The starting design was a 92-residue helical minibinder that rested against the target, ORF079, with three helices and their neighbouring loops.

Target sequence: MPEDFKEFSVKVWRTNSNMTQQDVADKLGVTKQSVIRWEKDSTELKGLQLYALAKLFNTEVDYIKAKKI

Starting binder sequence: QLSVGGLTLKDTPETRKILKELYRVFIYGPEDPKEAQKEFAKIANELLKLNGPKRRIDPDIKKSADLFFKIIQLAARVMKESGEMPLPDENQ

Backbone model:
């Protein structure tokens, strides 16, 4: 990364946004279990899911801890 | 009609088919966010073209994010109604 950055887990972004796991699930049209799974293991995130989370949290994909690269 | 928020699409078999495809891209699509976004946008533009030229993904501002989420919500609804909503790896 060419700039200063700090990445946070999905859980940190969600809690900082004052959202429950169900709130995220409802917004994205997925099950709560999917959100729980993403928080436990970020390698479960597909690219569009990561993009959706970035948009939901008003951030960039680079600032969310997910599969490296 | 298929509606969420200010987005309304014609309720046709073709529209439902495209929405299901968009949902599958959302769930099973590429791991690379850039490739996934390209694939989604390509299919989403087909959906919007089918539903008339006044429906498009807004490239500006937060309105693009709102349209994106509305399409995903409609896609999820169509998948649930069709009984084709596979749980990715069960409900666990």
């Amino acid at each position: 990364m060419p700039e200063d950055f700090k990445e946070f887990s999905v859980k940190v972004w969600r809690t900082n946004s004052n959202m429950t796991q169900q709130d995220v699930a409802d917004k994205l049209g997925v099950t709560k279990q999917s959100v729980i799974r993403w928080e436990k293991d970020s390698t479960e995130l597909k690219g569009l899911q990561l993009y959706a989370l970035a948009k939901l949290f008003n951030t960039e994909v680079d600032y969310i801890k997910a599969k490296k690269i | 009609q298929l509606s969420v928020g200010g987005l309304t699409l014609k309720d046709t078999p073709e529209t439902r088919k495209i929405l299901k495809e968009l949902y599958r891209v959302f769930i099973y699509g590429p791991e690379d966010p850039k490739e996934a976004q390209k694939e989604f946008a390509k299919i989403a533009n087909e959906l919007l073209k089918l539903n008339g030229p006044k429906r498009r993904i807004d490239p500006d501002i937060k309105k693009s994010a709102d349209l994106f989420f509305k399409i995903i919500q409609l896609a999820a609804r169509v998948m649930k109604e069709s009984g084709e909503m596979p749980l990715p790896d069960e409900n666990q």

Binder F26, A36, F40 and F68 gathered around target L48, while binder F69 lay against target K27, L28, K55 and L56. Hydrogen bonds ran from binder Y23 and Q73 to the target backbone, and binder E31 formed a salt bridge with target K67. All structures and binding effects here were computed, and none was measured experimentally.

The first candidate, F26Y+E31D+K54S+P88D, had stronger predicted binding and became the reference, the design to beat. On helix 1, Y26 kept ring contacts with target L48 and Q49, reached V30, and added a hydrogen bond to the L28 backbone, something phenylalanine's side chain cannot do. The shorter D31 paired with target K46 instead of K67. Neither S54 nor D88 held a lasting contact. The tyrosine was a plausible contributor, but was not tested alone.

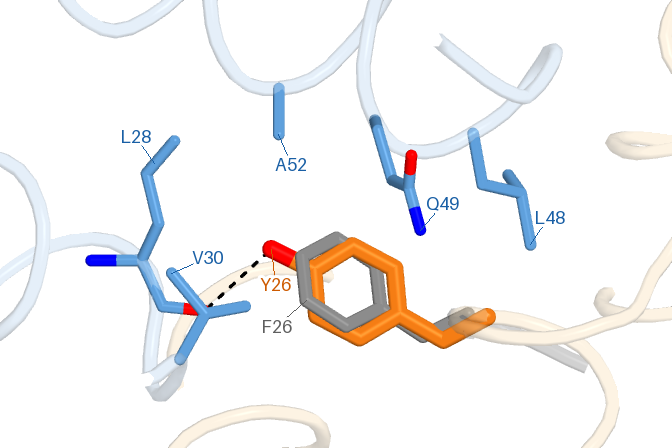
F26Y is shown with target L28, V30, L48, Q49 and A52, with the old side chain gray, the new one orange and target residues blue. Here and below, any dashes link polar atoms that lie close in one sampled model; the discussion ignores those that don't recur across predictions.

With I27T+D31W+K62R+A76N, predicted affinity was essentially unchanged, and the reference stayed. W31 traded the salt bridge for contact with target K67, and N76 hydrogen-bonded to the target G29 backbone. Binder positions 23, 27 and 62 lost polar contacts, so gains and losses may have cancelled.

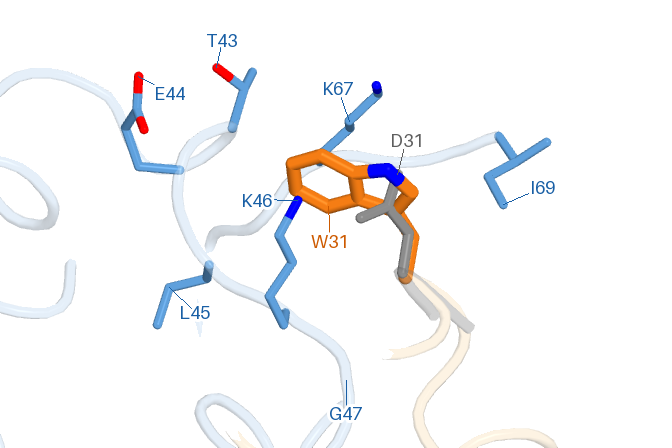
D31W is shown near target K46, G47 and K67.

P33K+Q73Y weakened the modelled interaction. K33, on helix 2, still met target G47, but Y73, on helix 3, lost the glutamine's hydrogen bond to the target K27 backbone. Losing that bond, or the rigidity of proline, could have been responsible.

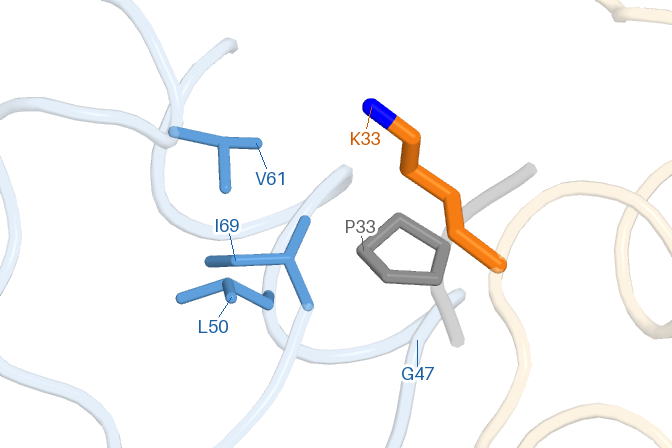
P33K is shown with target G47, L50, V61 and I69.

Predicted affinity fell sharply for P30Q+F40M+I61L+F68S. Q30 preserved the backbone hydrogen bond to target G47, and M40 still reached target L48. However, L61 lost hold of target Y51, and the small, polar S68 gave up all the ring's contacts with target L48, Y51 and A52, probably leaving that nonpolar patch poorly covered.

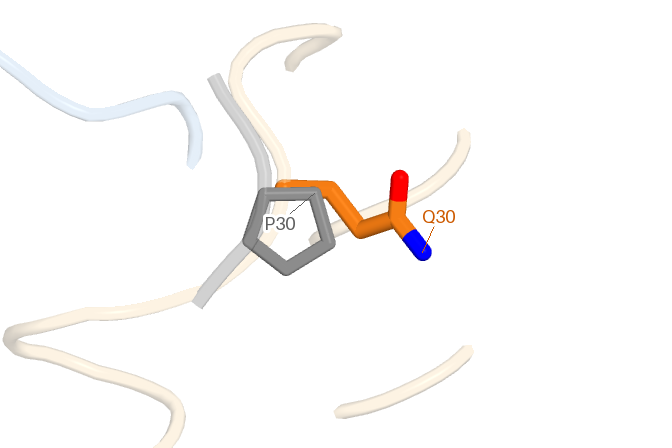
P30Q is shown, with no target residue close enough to draw.

A36K+F40S also made predicted binding much weaker, and the complex could not be placed reliably. Both original helix 2 residues had touched target L48. A long, charged lysine and a small, polar serine were presumably poor neighbours for that leucine.

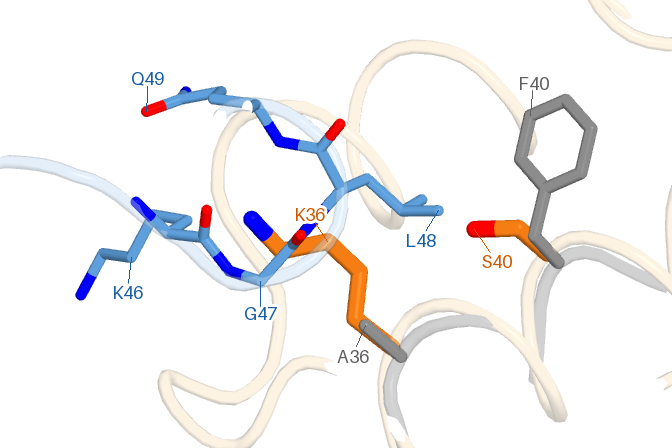
A36K+F40S is shown laid onto the earlier design's pose, with target K46, G47, L48 and Q49.

For Y26F+G29A, the modelled interaction was far weaker. Removing the hydroxyl cost the hydrogen bond to the target L28 backbone, although the ring stayed at the interface. In the binder loop, A29 now touched target L48, where glycine had only grazed K46. The added methyl may have strained the loop, so the hydroxyl's share remained uncertain.

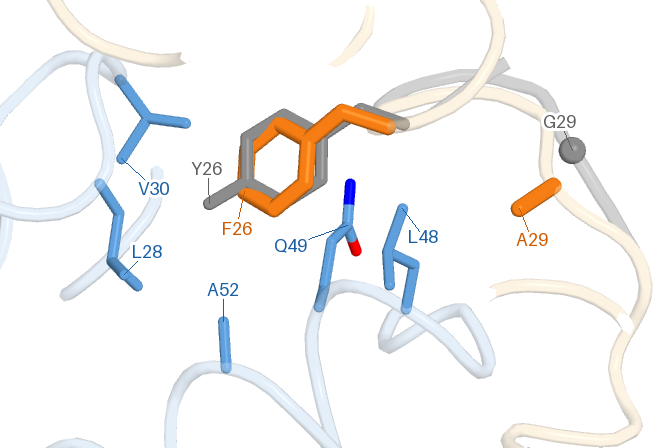
Y26F+G29A is shown with target L28, V30, L48, Q49 and A52.

I61V+I72T lowered predicted affinity. The shorter V61 in the binder lost both the nonpolar contact and the backbone hydrogen bond with target Y51. Position 72 only brushed target L28 either way, though a polar threonine might have supported the binder's core less well.

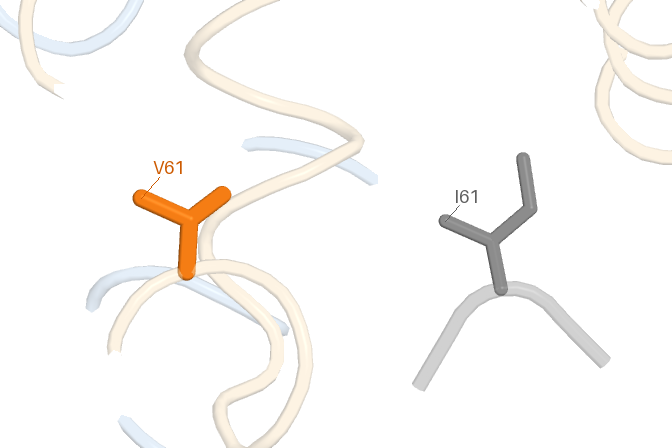
I61V is shown with the old binder laid onto the new pose and no target residue close enough to draw.

V25L+E90I raised predicted affinity and became the new reference. On helix 1, the longer leucine settled against target L48, which valine had scarcely reached, and binder P33 gained contact with target L50. I90 had no persistent partner in this model. Fuller burial of L48 was a reasonable explanation, though the two substitutions were not separated.

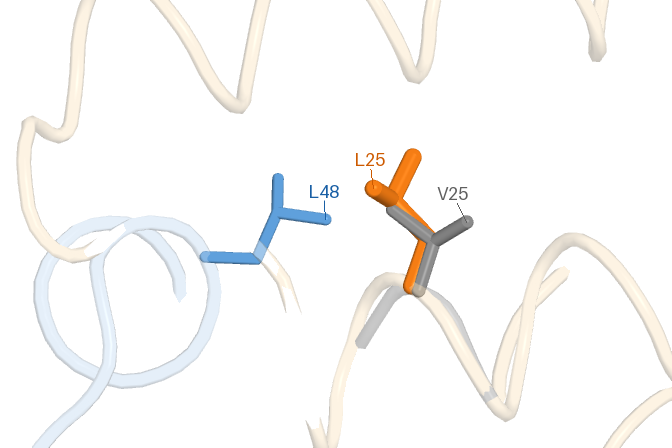
V25L is shown beside target L48.

Predicted binding weakened with G29D+P33W. D29 gained a salt bridge to target K46, but W33 left the proline's site on target G47, L50 and V61 for I69. Binder L25 lost target L48, and binder Y26 and P30 lost backbone hydrogen bonds to target Q49 and G47. The new charge pair apparently could not make up for the disturbed fit.

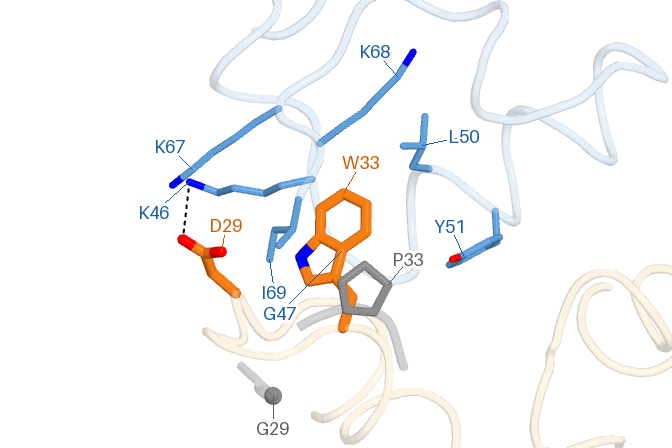
G29D+P33W is shown with the old binder laid onto the new pose, near target K46, G47, L50 and I69.

Y26W+P30W brought a steep fall in predicted affinity, with no dependable binding arrangement. Both original residues had hydrogen-bonded to the target backbone, and two bulky indole rings may not have fitted such a close approach.

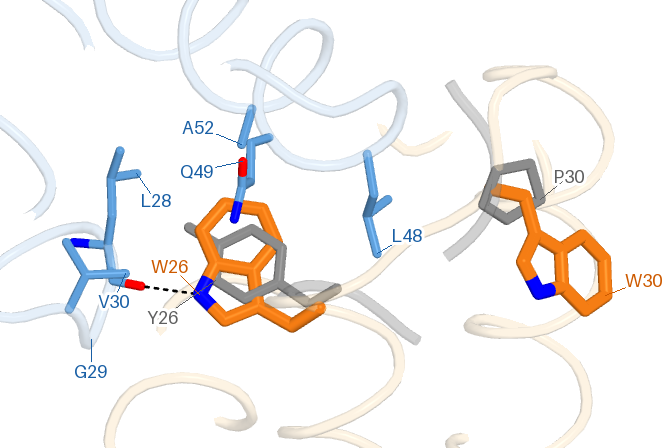
Y26W+P30W is shown with target L28, G29, V30, L48, Q49 and A52.

P53K+S64N left predicted binding about the same and was not kept. Neither loop position engaged the target consistently, before or after.

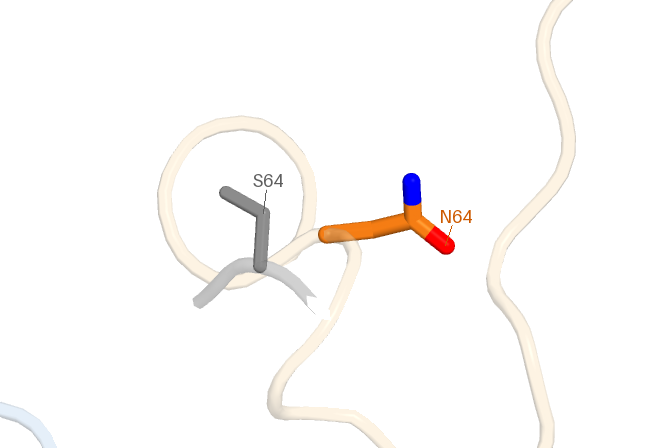
S64N is shown, with no target residue within drawing range.

The modelled interaction got weaker with F40L+F68W+F69W+M85I. L40 still met target L48, but W68 lost target L48, Y51 and A52, and W69 kept only A52 and K55 of its four target partners. I85 lost a marginal contact, and binder Q73 lost its hydrogen bond. Larger rings on helix 3 thus made fewer contacts, suggesting that shape mattered more than size.

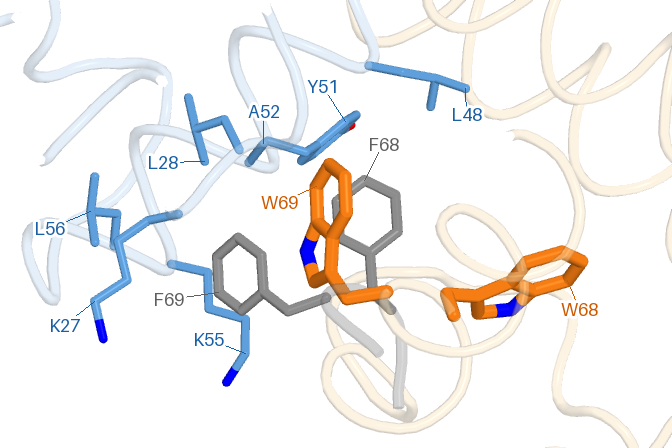
F68W and F69W are shown with target L28, L48, Y51, A52, K55 and L56.

A36V+I72T made predicted binding far weaker. V36 still touched target G47 and L48, T72 remained peripheral, and binder P33 lost target L50. These modest changes did not explain so large a drop. Branched valine may have crowded a tight spot, although I72T had also appeared in an earlier weaker candidate.

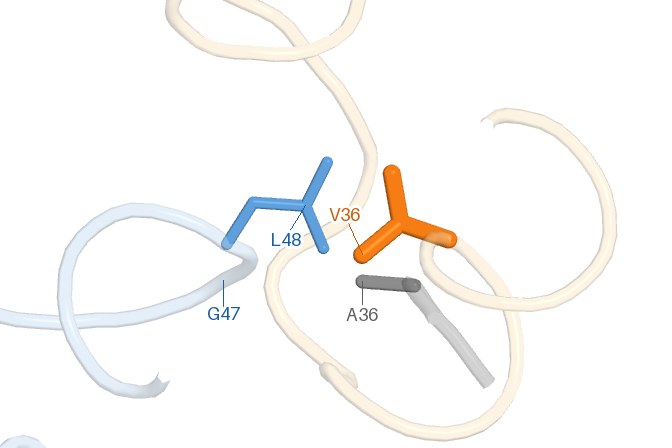
A36V is shown with target G47 and L48.

Predicted affinity fell with A65E+F69Y+Q73E+D88E. Y69 added hydrogen bonds to the backbone of target A52 and L56, but no longer touched L28. E65 lost the alanine's contact with target K55 without forming a salt bridge. E73, lacking glutamine's donor group, lost the bond to the target K27 backbone, and E88 lost the hydrogen bond to target T31 that D88 made in this reference.

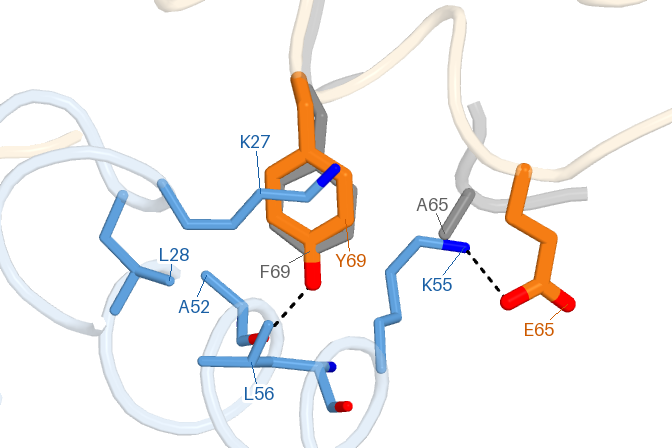
F69Y and A65E are shown with target K27, L28, A52, K55 and L56.

D32S+D58S strengthened the modelled interaction and was carried forward as the reference. Loop position 32 only skimmed target G47 before and after, and position 58 stayed out of regular contact. Elsewhere, binder Q73 gained a hydrogen bond to the target D26 backbone, while binder F69 lost target L56. Direct contacts explained little, and any benefit from removing two negative charges may have been indirect.

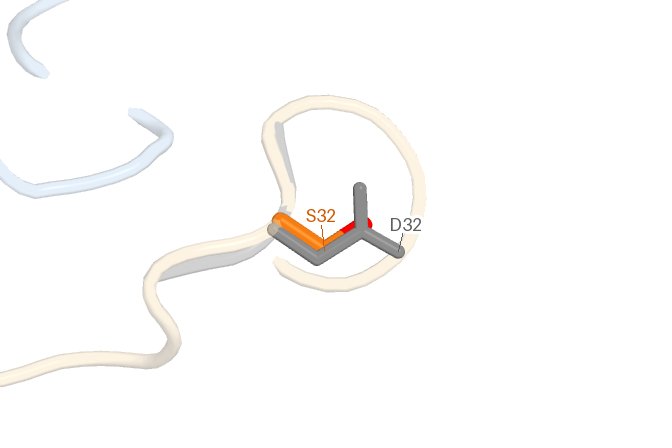
D32S is shown, with no target residue near enough to include.

With Y23F+G29M+A36S+I90M, predicted binding was much weaker. F23 could no longer hydrogen-bond to the target G29 backbone, S36 hardly reached target L48, and M90 lost a contact that I90 had by then made with target Q33. M29 moved against target G47 and L48, while binder L25, P30 and P33 lost contacts there, as though the methionine had displaced them.

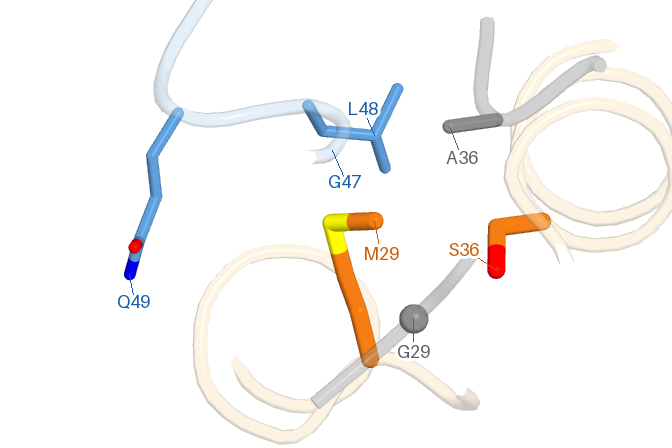
G29M and A36S are shown with target G47, L48 and Q49.

I27V+F68N lowered predicted affinity. V27 lost the backbone hydrogen bond to target Q49, and the polar N68 kept only a faint touch on target L48, giving up Y51 and A52. Once again, replacing that ring stripped contacts from the nonpolar patch.

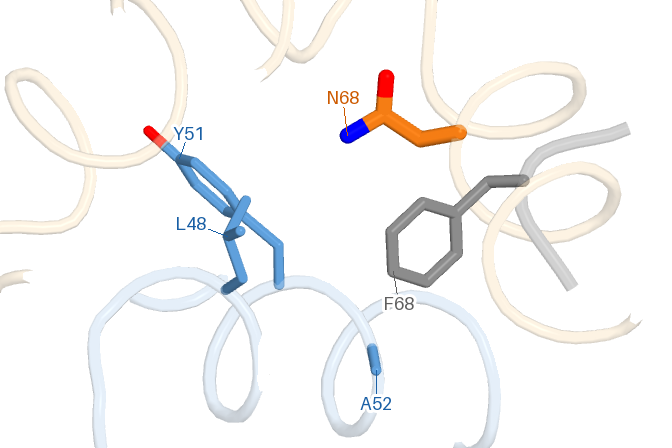
F68N is shown with target L48, Y51 and A52.

The best design overall therefore carried V25L+F26Y+E31D+D32S+K54S+D58S+P88D+E90I. Its predicted binding was far stronger than the starting design's, and its interface was modelled with confidence.

Final binder sequence: QLSVGGLTLKDTPETRKILKELYRLYIYGPDSPKEAQKEFAKIANELLKLNGPSRRISPDIKKSADLFFKIIQLAARVMKESGEMPLDDINQ

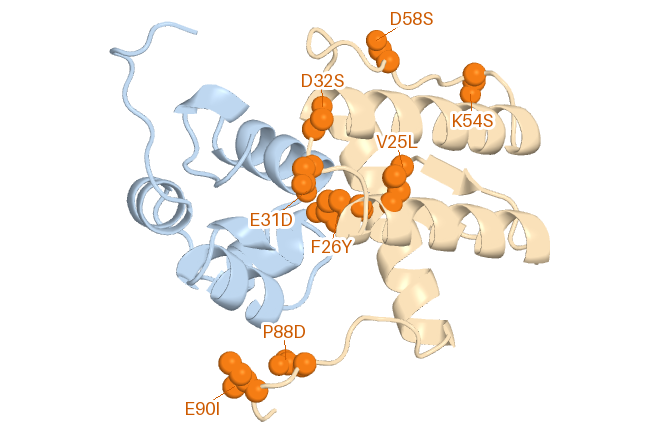
The whole final complex is shown with the target pale blue, the binder pale orange and side chains that differ from the start as orange spheres.

Because substitutions came in groups, the preference at any one position remained an inference. The predictions favored a close nonpolar enclosure of target L48, built from binder L25, Y26, a small A36, F40 and F68. They favored phenylalanine at binder positions 68 and 69 to cover target Y51, A52, L28 and K55, supported by I61 and A65. Around this patch, they favored side chains that could donate hydrogen bonds to the target backbone, namely binder Y23, Y26 and Q73. Near target K46 and G47, they favored a compact binder segment retaining G29, P30 and P33, with D31 offering a salt bridge that appeared replaceable. What they argued against was any side chain at binder position 29, larger or polar residues at 36, small polar residues at 40 or 68, and tryptophan in the closely fitted sites, since new contacts seldom repaid a disturbed fit around target L48.